Client: The target is ClpS, the ATP-dependent Clp protease adaptor, from Bacteroidota: MFIDQKTEGEVREEVISTTKDIKDLILFNDDVHTFDFVIKSLMRICSHSAEQAEQSAYIVHNNGKCTVKHGEVSKIKPMCKALTDQGLTAEVK

The starting binder is this nanobody: QVQLVESGGGLVQAGGSLRLSCAASGSISNFFAMGWYRQAPGKQRELVATIFSLGSTIYADSVKGRFTISRDNAKNTVYLQMNSLKPEDTAVYYCRHLDYDRRGNFDYWGQGTQVTVSS

Structure prediction before any mutation:
């Protein structure tokens, strides 16, 4: 990829991305779903490793909530919807 | 049901070391997490360290670098090696066992073992 092509195309997308808010995806405890269901959902939807998903599920259980992803709102919102479509409780903040 | 037997607490001078043990027995095939919490008089119970079934660990910031949690899978026993002990580590230390399955009882606590660090 030449720098001129990358600069023109990717600068436009990078500028748009850098002007968008960086947000947190927060998963909340529901006391309904098993740890296994939560772990598998985080791995599938948020691209967690198994170890990351275990720790996140533990923190959610103990603290009531856990940030499970940090990034551009345009990428975070679809993850939030996918989690809520699975019956989990999640928010973008 | 799961039963937890803690041992290894006691009195130690600041700078010293102790090793706590927690042996789990009973219906332990679905273990998710085991670990240690502590409670000092007048304070809320707080996490010290947890080890997960896949072997990853988490620690409270106040004990990182001084405490090490480990597990012997064959004995269903977790250990807490406590080095460079400080008076603020004085507390009752509780073992906790969490099952993957949340039906019925899934969150188990030991009776606690006293750790006292004298200055």
């Amino acid at each position: 990829m030449f720098i001129d092509q990358k600069t023109e195309g990717e600068v436009r997308e990078e500028v748009i991305s850098t002007t968008k808010d960086i947000k947190d995806l927060i998963l909340f405890n529901d006391d309904v779903h098993t740890f296994d269901f939560v772990i598998k959902s985080l791995m599938r939807i948020c691209s967690h490793s198994a170890e990351q998903a275990e720790q996140s599920a533990y923190i959610v259980h103990n603290n009531g909530k856990c940030t499970v992803k940090h990034g551009e709102v345009s990428k975070i919102k679809p993850m939030c919807k996918a989690l809520t479509d699975q019956g989990l409780t999640a928010e973008v903040k | 049901q799961v039963q937890l037997v803690e041992s290894g607490g006691g009195l130690v001078q600041a700078g010293g070391s102790l090793r706590l043990s927690c042996a789990a027995s009973g219906s332990i095939s679905n273990f998710f997490a085991m670990g240690w919490y502590r409670q000092a008089p007048g304070k809320q119970r707080e996490l010290v360290a947890t080890i997960f079934s896949l072997g990853s660990t988490i620690y409270a910031d106040s004990v990182k670098g001084r405490f090490t949690i480990s597990r012997d899978n064959a004995k269903n026993t977790v250990y807490l090696q406590m080095n460079s002990l400080k008076p603020e580590d004085t507390a009752v230390y509780y073992c906790r066992h969490l099952d993957y399955d949340r039906r019925g009882n899934f969150d188990y606590w030991g009776q606690g073992t006293q750790v006292t660090v004298s200055s």

How does it sit?

Consultant: Every structure and outcome here is computed, with no experimental check. Numbering runs sequentially along each chain, not by an antibody scheme.

The binder covers a mostly helical surface. Its Phe32 in CDR1, Phe52 in CDR2 and Leu98 in CDR3 gather around target Tyr58, which hydrogen-bonds to binder Tyr37 and Thr50. CDR2 lies along target Ala50 to Tyr58, while CDR3 reaches target Phe35 and His61. Each candidate edits the best binder so far, which we call the reference.

Client: Would the Thr57 to Asp candidate bind less well than the reference?

Consultant: Yes, less well, by prediction. This CDR2 threonine only grazes target Gln55, and the candidate has no reliable pose. The new negative charge may be unwelcome near target Glu51 and Glu54.

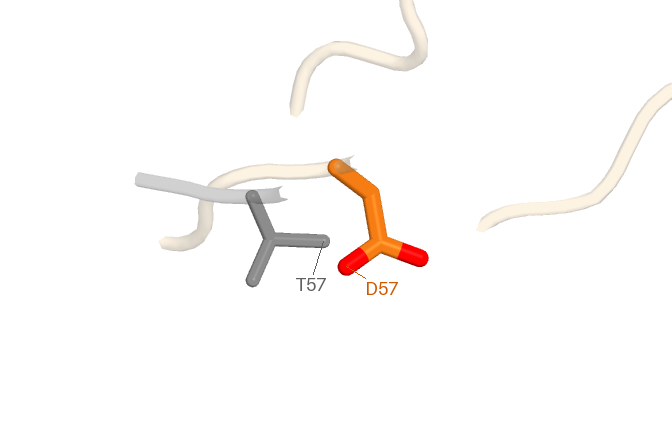
Binder Thr57 to Asp, old side chain gray and new orange, with no target residue (blue in other close-ups) near enough to draw. Dashes in these pictures mark polar contacts in a single prediction; a bond that most other predictions lack is treated as absent in the text.

Client: What verdict would you give Leu54 to Phe?

Consultant: Unfavourable; predicted binding goes down. The CDR2 leucine rests against target Ala50 and Glu54. A rigid ring may fit poorly there, though its placement is uncertain.

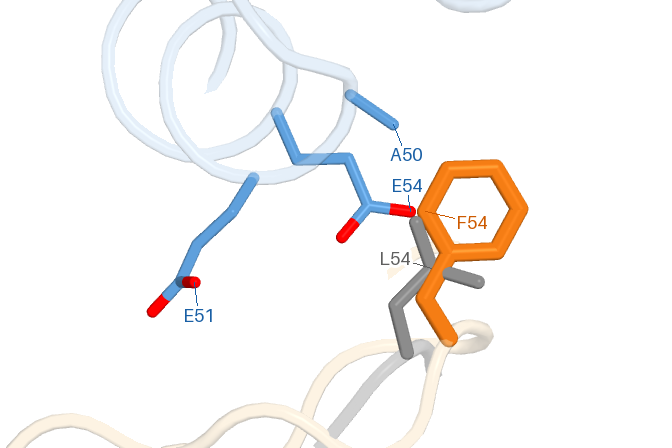
Binder Leu54 to Phe, with target Ala50, Glu51 and Glu54.

Client: Is Ile58 to Leu harmful or helpful to the complex?

Consultant: Neither; it is modelled as roughly neutral, so the reference stays. In CDR2, isoleucine touches target Gln55 and Tyr58, while leucine keeps only Tyr58. Binder Tyr37 also loses its hydrogen bond to target Asn62. Both losses seem tolerable.

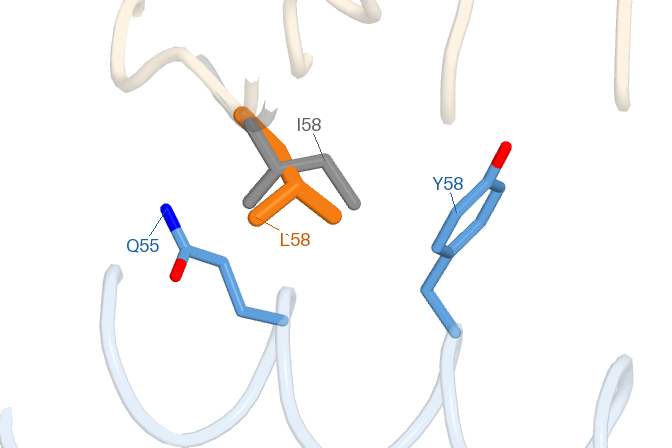
Binder Ile58 to Leu, with target Gln55 and Tyr58.

Client: Would Ile58 to Asn bind less well than the reference?

Consultant: Yes, it is expected to. Its new contacts are unclear, but since leucine is tolerated, I infer that target Tyr58 prefers a hydrophobic neighbour here to a polar amide.

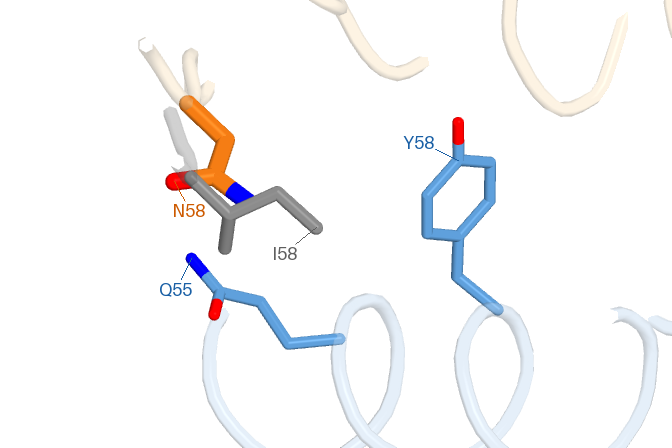
Binder Ile58 to Asn, with target Gln55 and Tyr58.

Client: What is your verdict on Leu54 to Val?

Consultant: Unfavourable; computed binding falls. No dependable pose emerges, but valine is shorter and branches closer to the backbone, so it may not reach target Ala50 and Glu54 as leucine does.

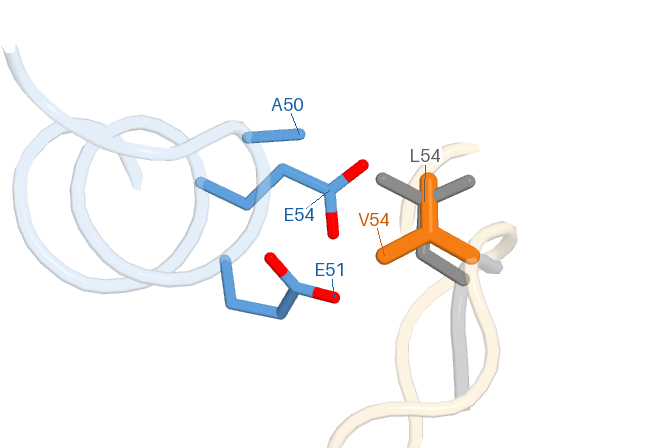
Binder Leu54 to Val, with target Ala50, Glu51 and Glu54.

Client: Is Thr57 to Ala harmful or helpful?

Consultant: Neither; predicted binding is about level, and the edit is not kept. Alanine, like threonine, just brushes target Gln55. Target Glu54 gains a hydrogen bond from the binder's Leu54 backbone and loses one from its Tyr100, while binder Tyr37 loses its bond to target Asn62. Threonine seems dispensable, which suggests aspartate brings a problem of its own.

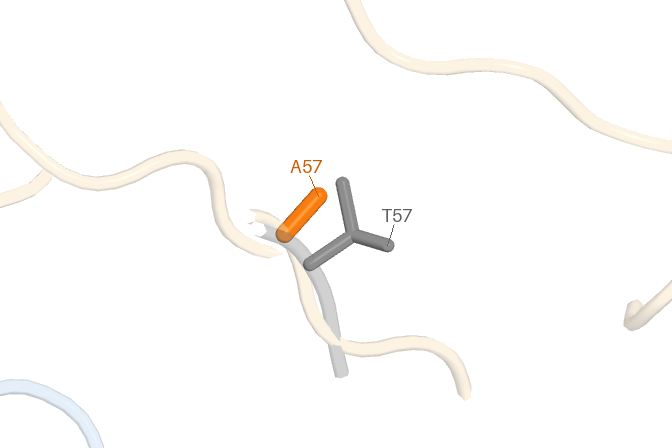
Binder Thr57 to Ala, with no target residue close enough to draw.

Client: Would Phe32 to Thr bind less well than the reference?

Consultant: Yes, less well, as modelled. The ring spans target Phe35, Ile39, Glu54 and Tyr58. Threonine's contacts are unresolved, but a small polar side chain probably cannot cover that largely hydrophobic patch.

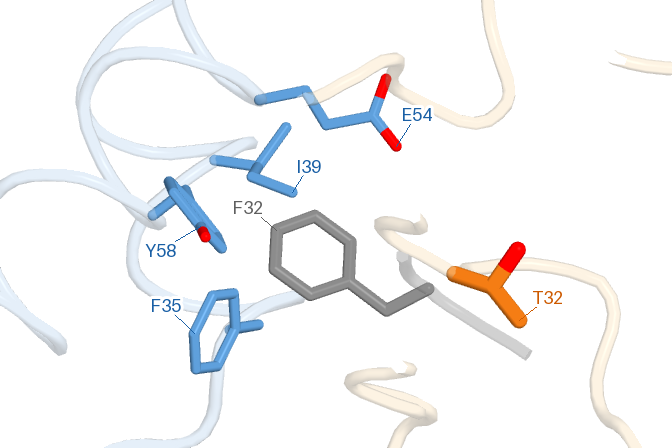
Binder Phe32 to Thr, with target Phe35, Ile39, Glu54 and Tyr58.

Client: How would you judge Ala33 to Phe?

Consultant: Unfavourable; expected binding drops. This CDR1 methyl group sits against target Tyr58. There may be no room for a ring, though no trustworthy pose confirms it.

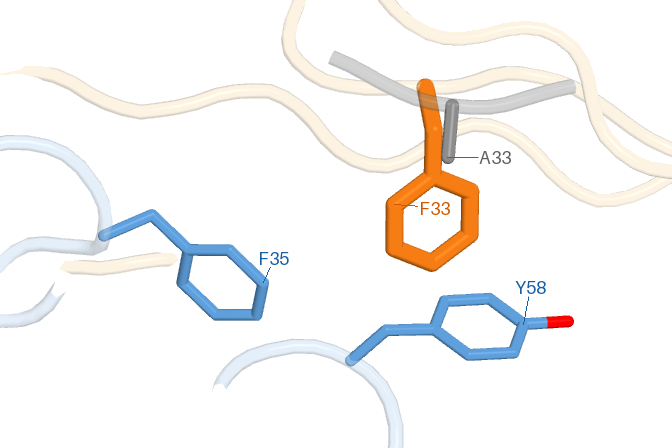
Binder Ala33 to Phe, with target Phe35 and Tyr58.

Client: Does Arg102 to Phe harm or help?

Consultant: It is predicted to harm. This CDR3 arginine forms a salt bridge with target Asp31, hydrogen-bonds to the target's His61 and His33 backbone, and leans on its Thr34 and Phe35. The candidate cannot be placed with confidence, but phenylalanine keeps bulk while giving up the polar bonding, plausibly a poor trade.

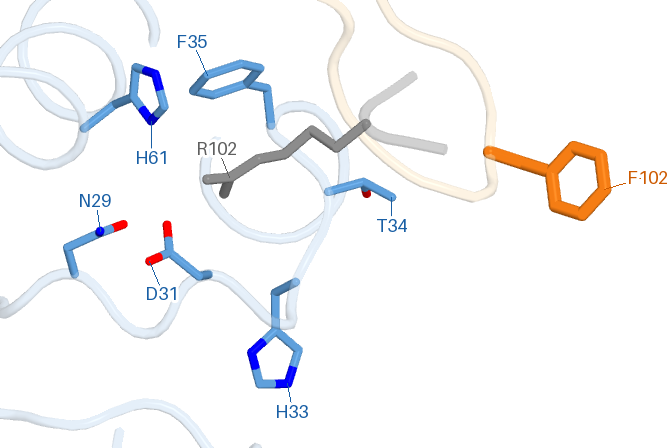
Binder Arg102 to Phe, laid onto the earlier design's pose, with target Asp31, His33, Phe35 and His61.

Client: Would Phe32 to Arg bind less well than the reference?

Consultant: Yes, weaker binding is predicted, with the pose in doubt. Arginine has length but brings charge where the ring meets target Phe35, Ile39 and Tyr58. Together with threonine, it suggests this position needs hydrophobic bulk.

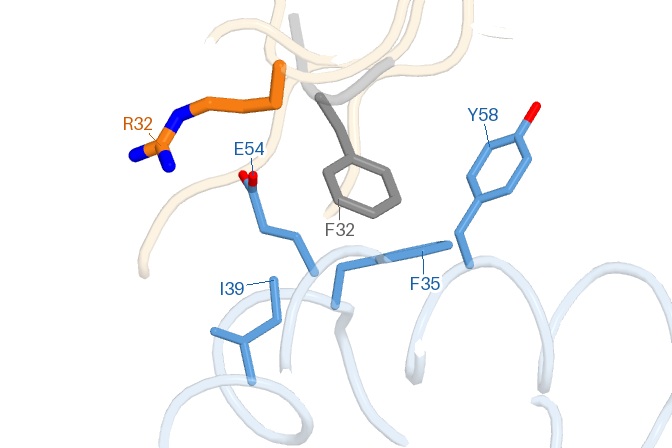
Binder Phe32 to Arg, with target Phe35, Ile39, Glu54 and Tyr58.

Client: What verdict would you give Ser56 to Tyr?

Consultant: Unfavourable; modelled binding declines. The small CDR2 serine lies against target Glu51. Tyrosine may crowd that spot, although where it settles is unclear.

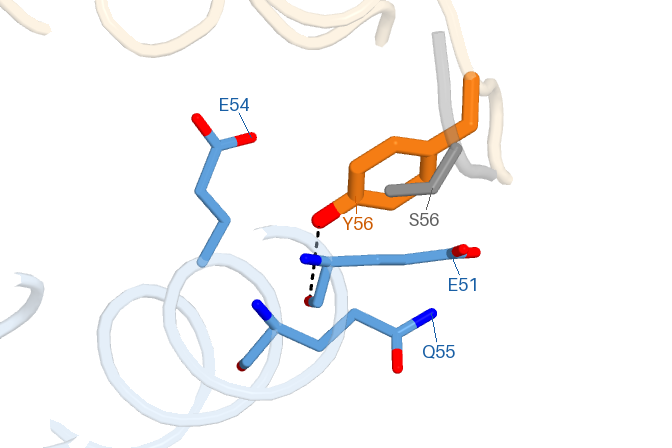
Binder Ser56 to Tyr, with target Glu51, Glu54 and Gln55.

Client: Is Phe52 to Asp harmful or helpful?

Consultant: Very harmful, by prediction. The ring lies across target Glu54, Gln55 and Tyr58. Without a firm pose, I can only infer that aspartate sacrifices this packing and repels the glutamate.

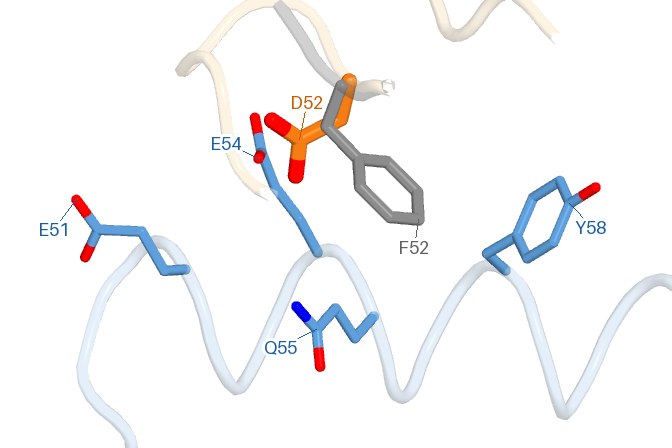
Binder Phe52 to Asp, laid onto the earlier design's pose, with target Glu51, Glu54, Gln55 and Tyr58.

Client: Would Phe52 to Tyr bind less well than the reference?

Consultant: Yes, far less well, as computed. Tyrosine adds only a hydroxyl, and there are no reliable new contacts to explain the drop. Perhaps the fit against target Glu54, Gln55 and Tyr58 is too snug, or burying a polar group is costly, as it may be for aspartate.

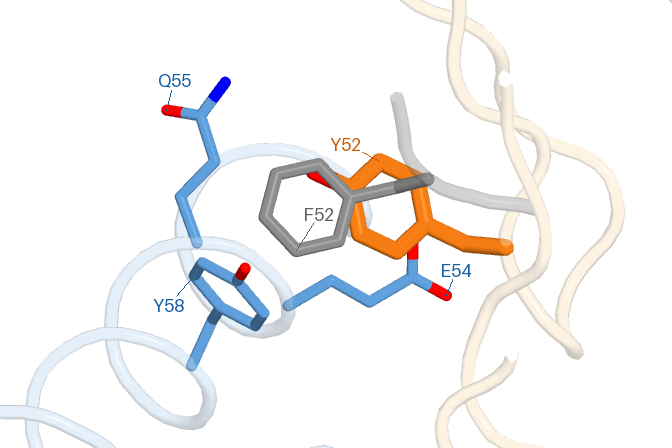
Binder Phe52 to Tyr, with target Glu54, Gln55 and Tyr58.

Client: What is your verdict on Arg102 to Ser?

Consultant: Favourable; predicted binding rises greatly, and this candidate becomes the reference. Arginine's salt bridge to target Asp31 and its hydrogen bonds disappear. Serine still touches target Phe35 and now makes a backbone-to-backbone hydrogen bond with it.

Elsewhere, binder Leu54 meets target Glu51, binder Leu98 meets target Phe35, and binder Arg96 hydrogen-bonds to target His61. Binder Ala33, Ser56 and Phe106 lose contact with target Tyr58, Glu51 and Phe35, respectively. A small residue may let CDR3 settle its backbone against the target in a way that bulky arginine and phenylalanine do not.

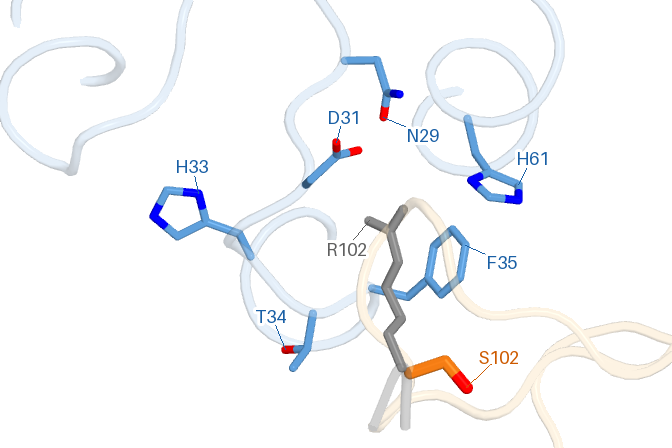
Binder Arg102 to Ser, with target Asp31, His33, Phe35 and His61.

Client: With Ser102 in place, is Tyr100 to Phe harmful or helpful?

Consultant: Harmful, as modelled. Both CDR3 residues make backbone-to-backbone hydrogen bonds with target Phe35 and Asp36, and both touch target Asp36 and Ile39. Phenylalanine adds packing against target Phe35 but loses tyrosine's hydrogen bond and packing with target Glu54. The hydroxyl therefore seems useful in this reference.

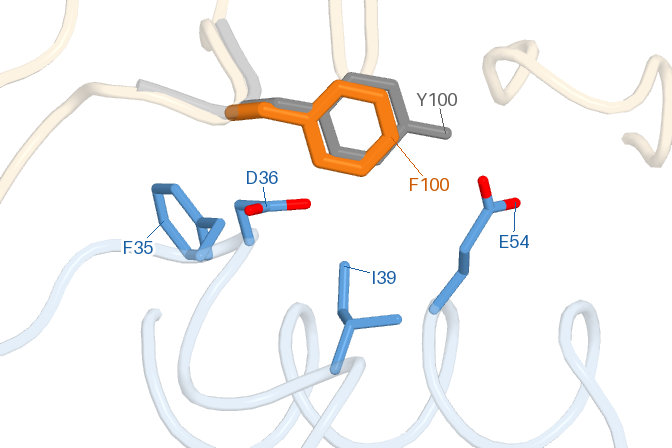
Binder Tyr100 to Phe, with target Phe35, Asp36, Ile39 and Glu54.

Client: Would Leu54 to Tyr bind less well than the reference?

Consultant: Yes, that is the prediction. Leucine now touches target Ala50, Glu51 and Glu54, whereas tyrosine keeps only Glu54. Binder Ala33 and Ser56 regain their contacts, but binder Ile58 leaves target Gln55, and binder Gly104 loses a backbone hydrogen bond to target His61. Taken with phenylalanine and valine, this suggests leucine's particular shape suits the helix.

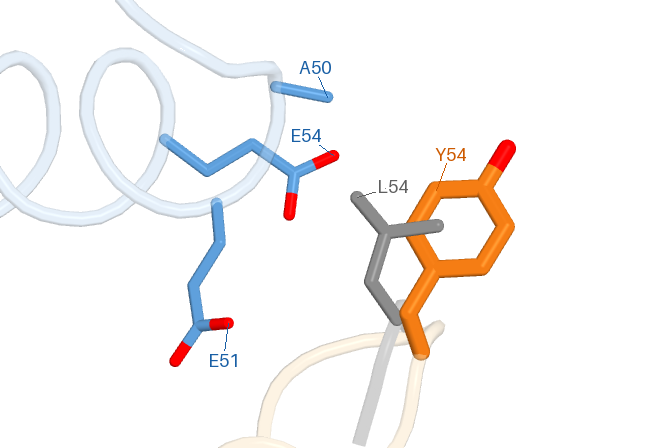
Binder Leu54 to Tyr, with target Ala50, Glu51 and Glu54.

Client: How would you judge Ser53 to Lys?

Consultant: Favourable; computed binding goes up sharply, making this the reference. The CDR2 serine hydrogen-bonds to target Glu54, whereas lysine hardly contacts it. That glutamate instead bonds to the binder's Leu54 backbone. Binder Phe32 gains target Ala57, and binder Ser56 replaces Leu54 against target Glu51. Binder Tyr37 and Arg96 lose hydrogen bonds to target Asn62 and His61, respectively.

Positive charge may complement this acidic stretch, but lysine's direct contacts do not explain so large a gain.

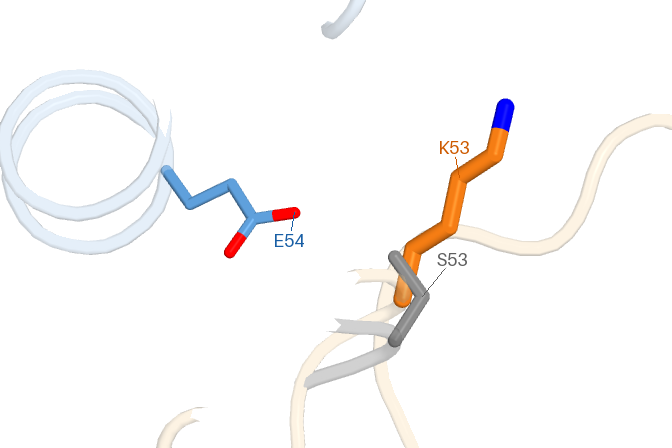
Binder Ser53 to Lys, with target Glu54.

Client: With Lys53 also in place, is Leu98 to Tyr harmful or helpful?

Consultant: Very harmful, by prediction. Both residues touch target Phe35, Tyr58 and His61. Tyrosine adds a hydrogen bond to target Asn62, as does binder Tyr37, while binder Ser56 bonds to target Gln55 and binder Leu54 regains target Glu51. However, binder Phe32 loses target Ala57 and Tyr58, and the Leu54 backbone bond to target Glu54 breaks. The larger ring may disturb central packing that extra hydrogen bonds cannot replace.

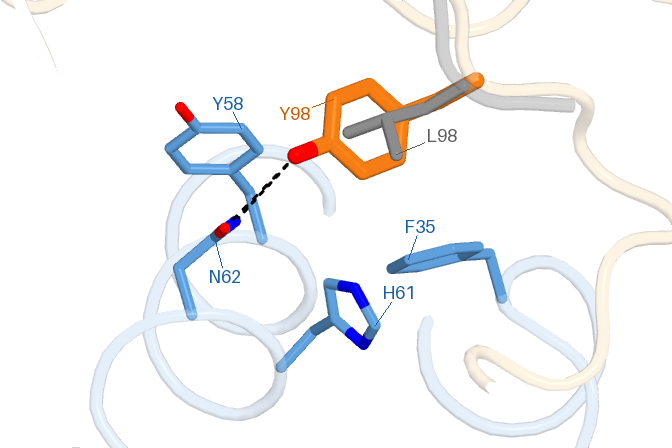
Binder Leu98 to Tyr, with target Phe35, Tyr58, His61 and Asn62.

Client: Which design is best overall?

Consultant: The one carrying Arg102 to Ser and Ser53 to Lys: QVQLVESGGGLVQAGGSLRLSCAASGSISNFFAMGWYRQAPGKQRELVATIFKLGSTIYADSVKGRFTISRDNAKNTVYLQMNSLKPEDTAVYYCRHLDYDSRGNFDYWGQGTQVTVSS

It is predicted to bind far better than the start, with a confidently modelled interface.

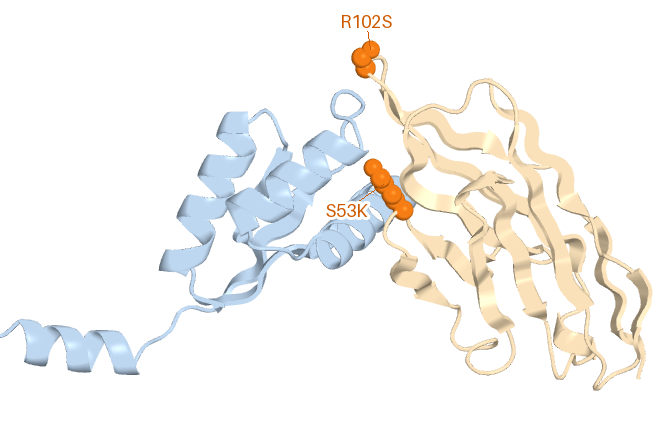
The final complex, target pale blue and binder pale orange, with the edited side chains Lys53 and Ser102 as orange spheres.

Client: So what does this target want from a binder?

Consultant: The predictions favour a closely fitted hydrophobic centre, with binder Phe32, Phe52 and Leu98 around target Tyr58, and Phe32 and Leu98 also covering target Phe35. Binder Tyr37 and Thr50 supply hydrogen bonds to that tyrosine. Along CDR2, the preference is for lysine at 53, leucine at 54, small serine at 56, and isoleucine or leucine at 58.

In CDR3, they favour serine at 102 and tyrosine at 100, although in the final design that tyrosine rests on target Thr34, Phe35 and Asp36 without bonding to Glu54. Polar contacts complete the interface: binder Arg96 to target Asn62, binder Asn105 to the target's His33 and Phe35 backbone, and binder Asp107 to target His61.

They disfavour new aromatic rings at binder positions 33, 54, 56, 98 and 102, polar or charged replacements at 32, 52 and 58, and aspartate at 57. Preserving the central fit appears to matter more than adding hydrogen bonds or keeping a salt bridge.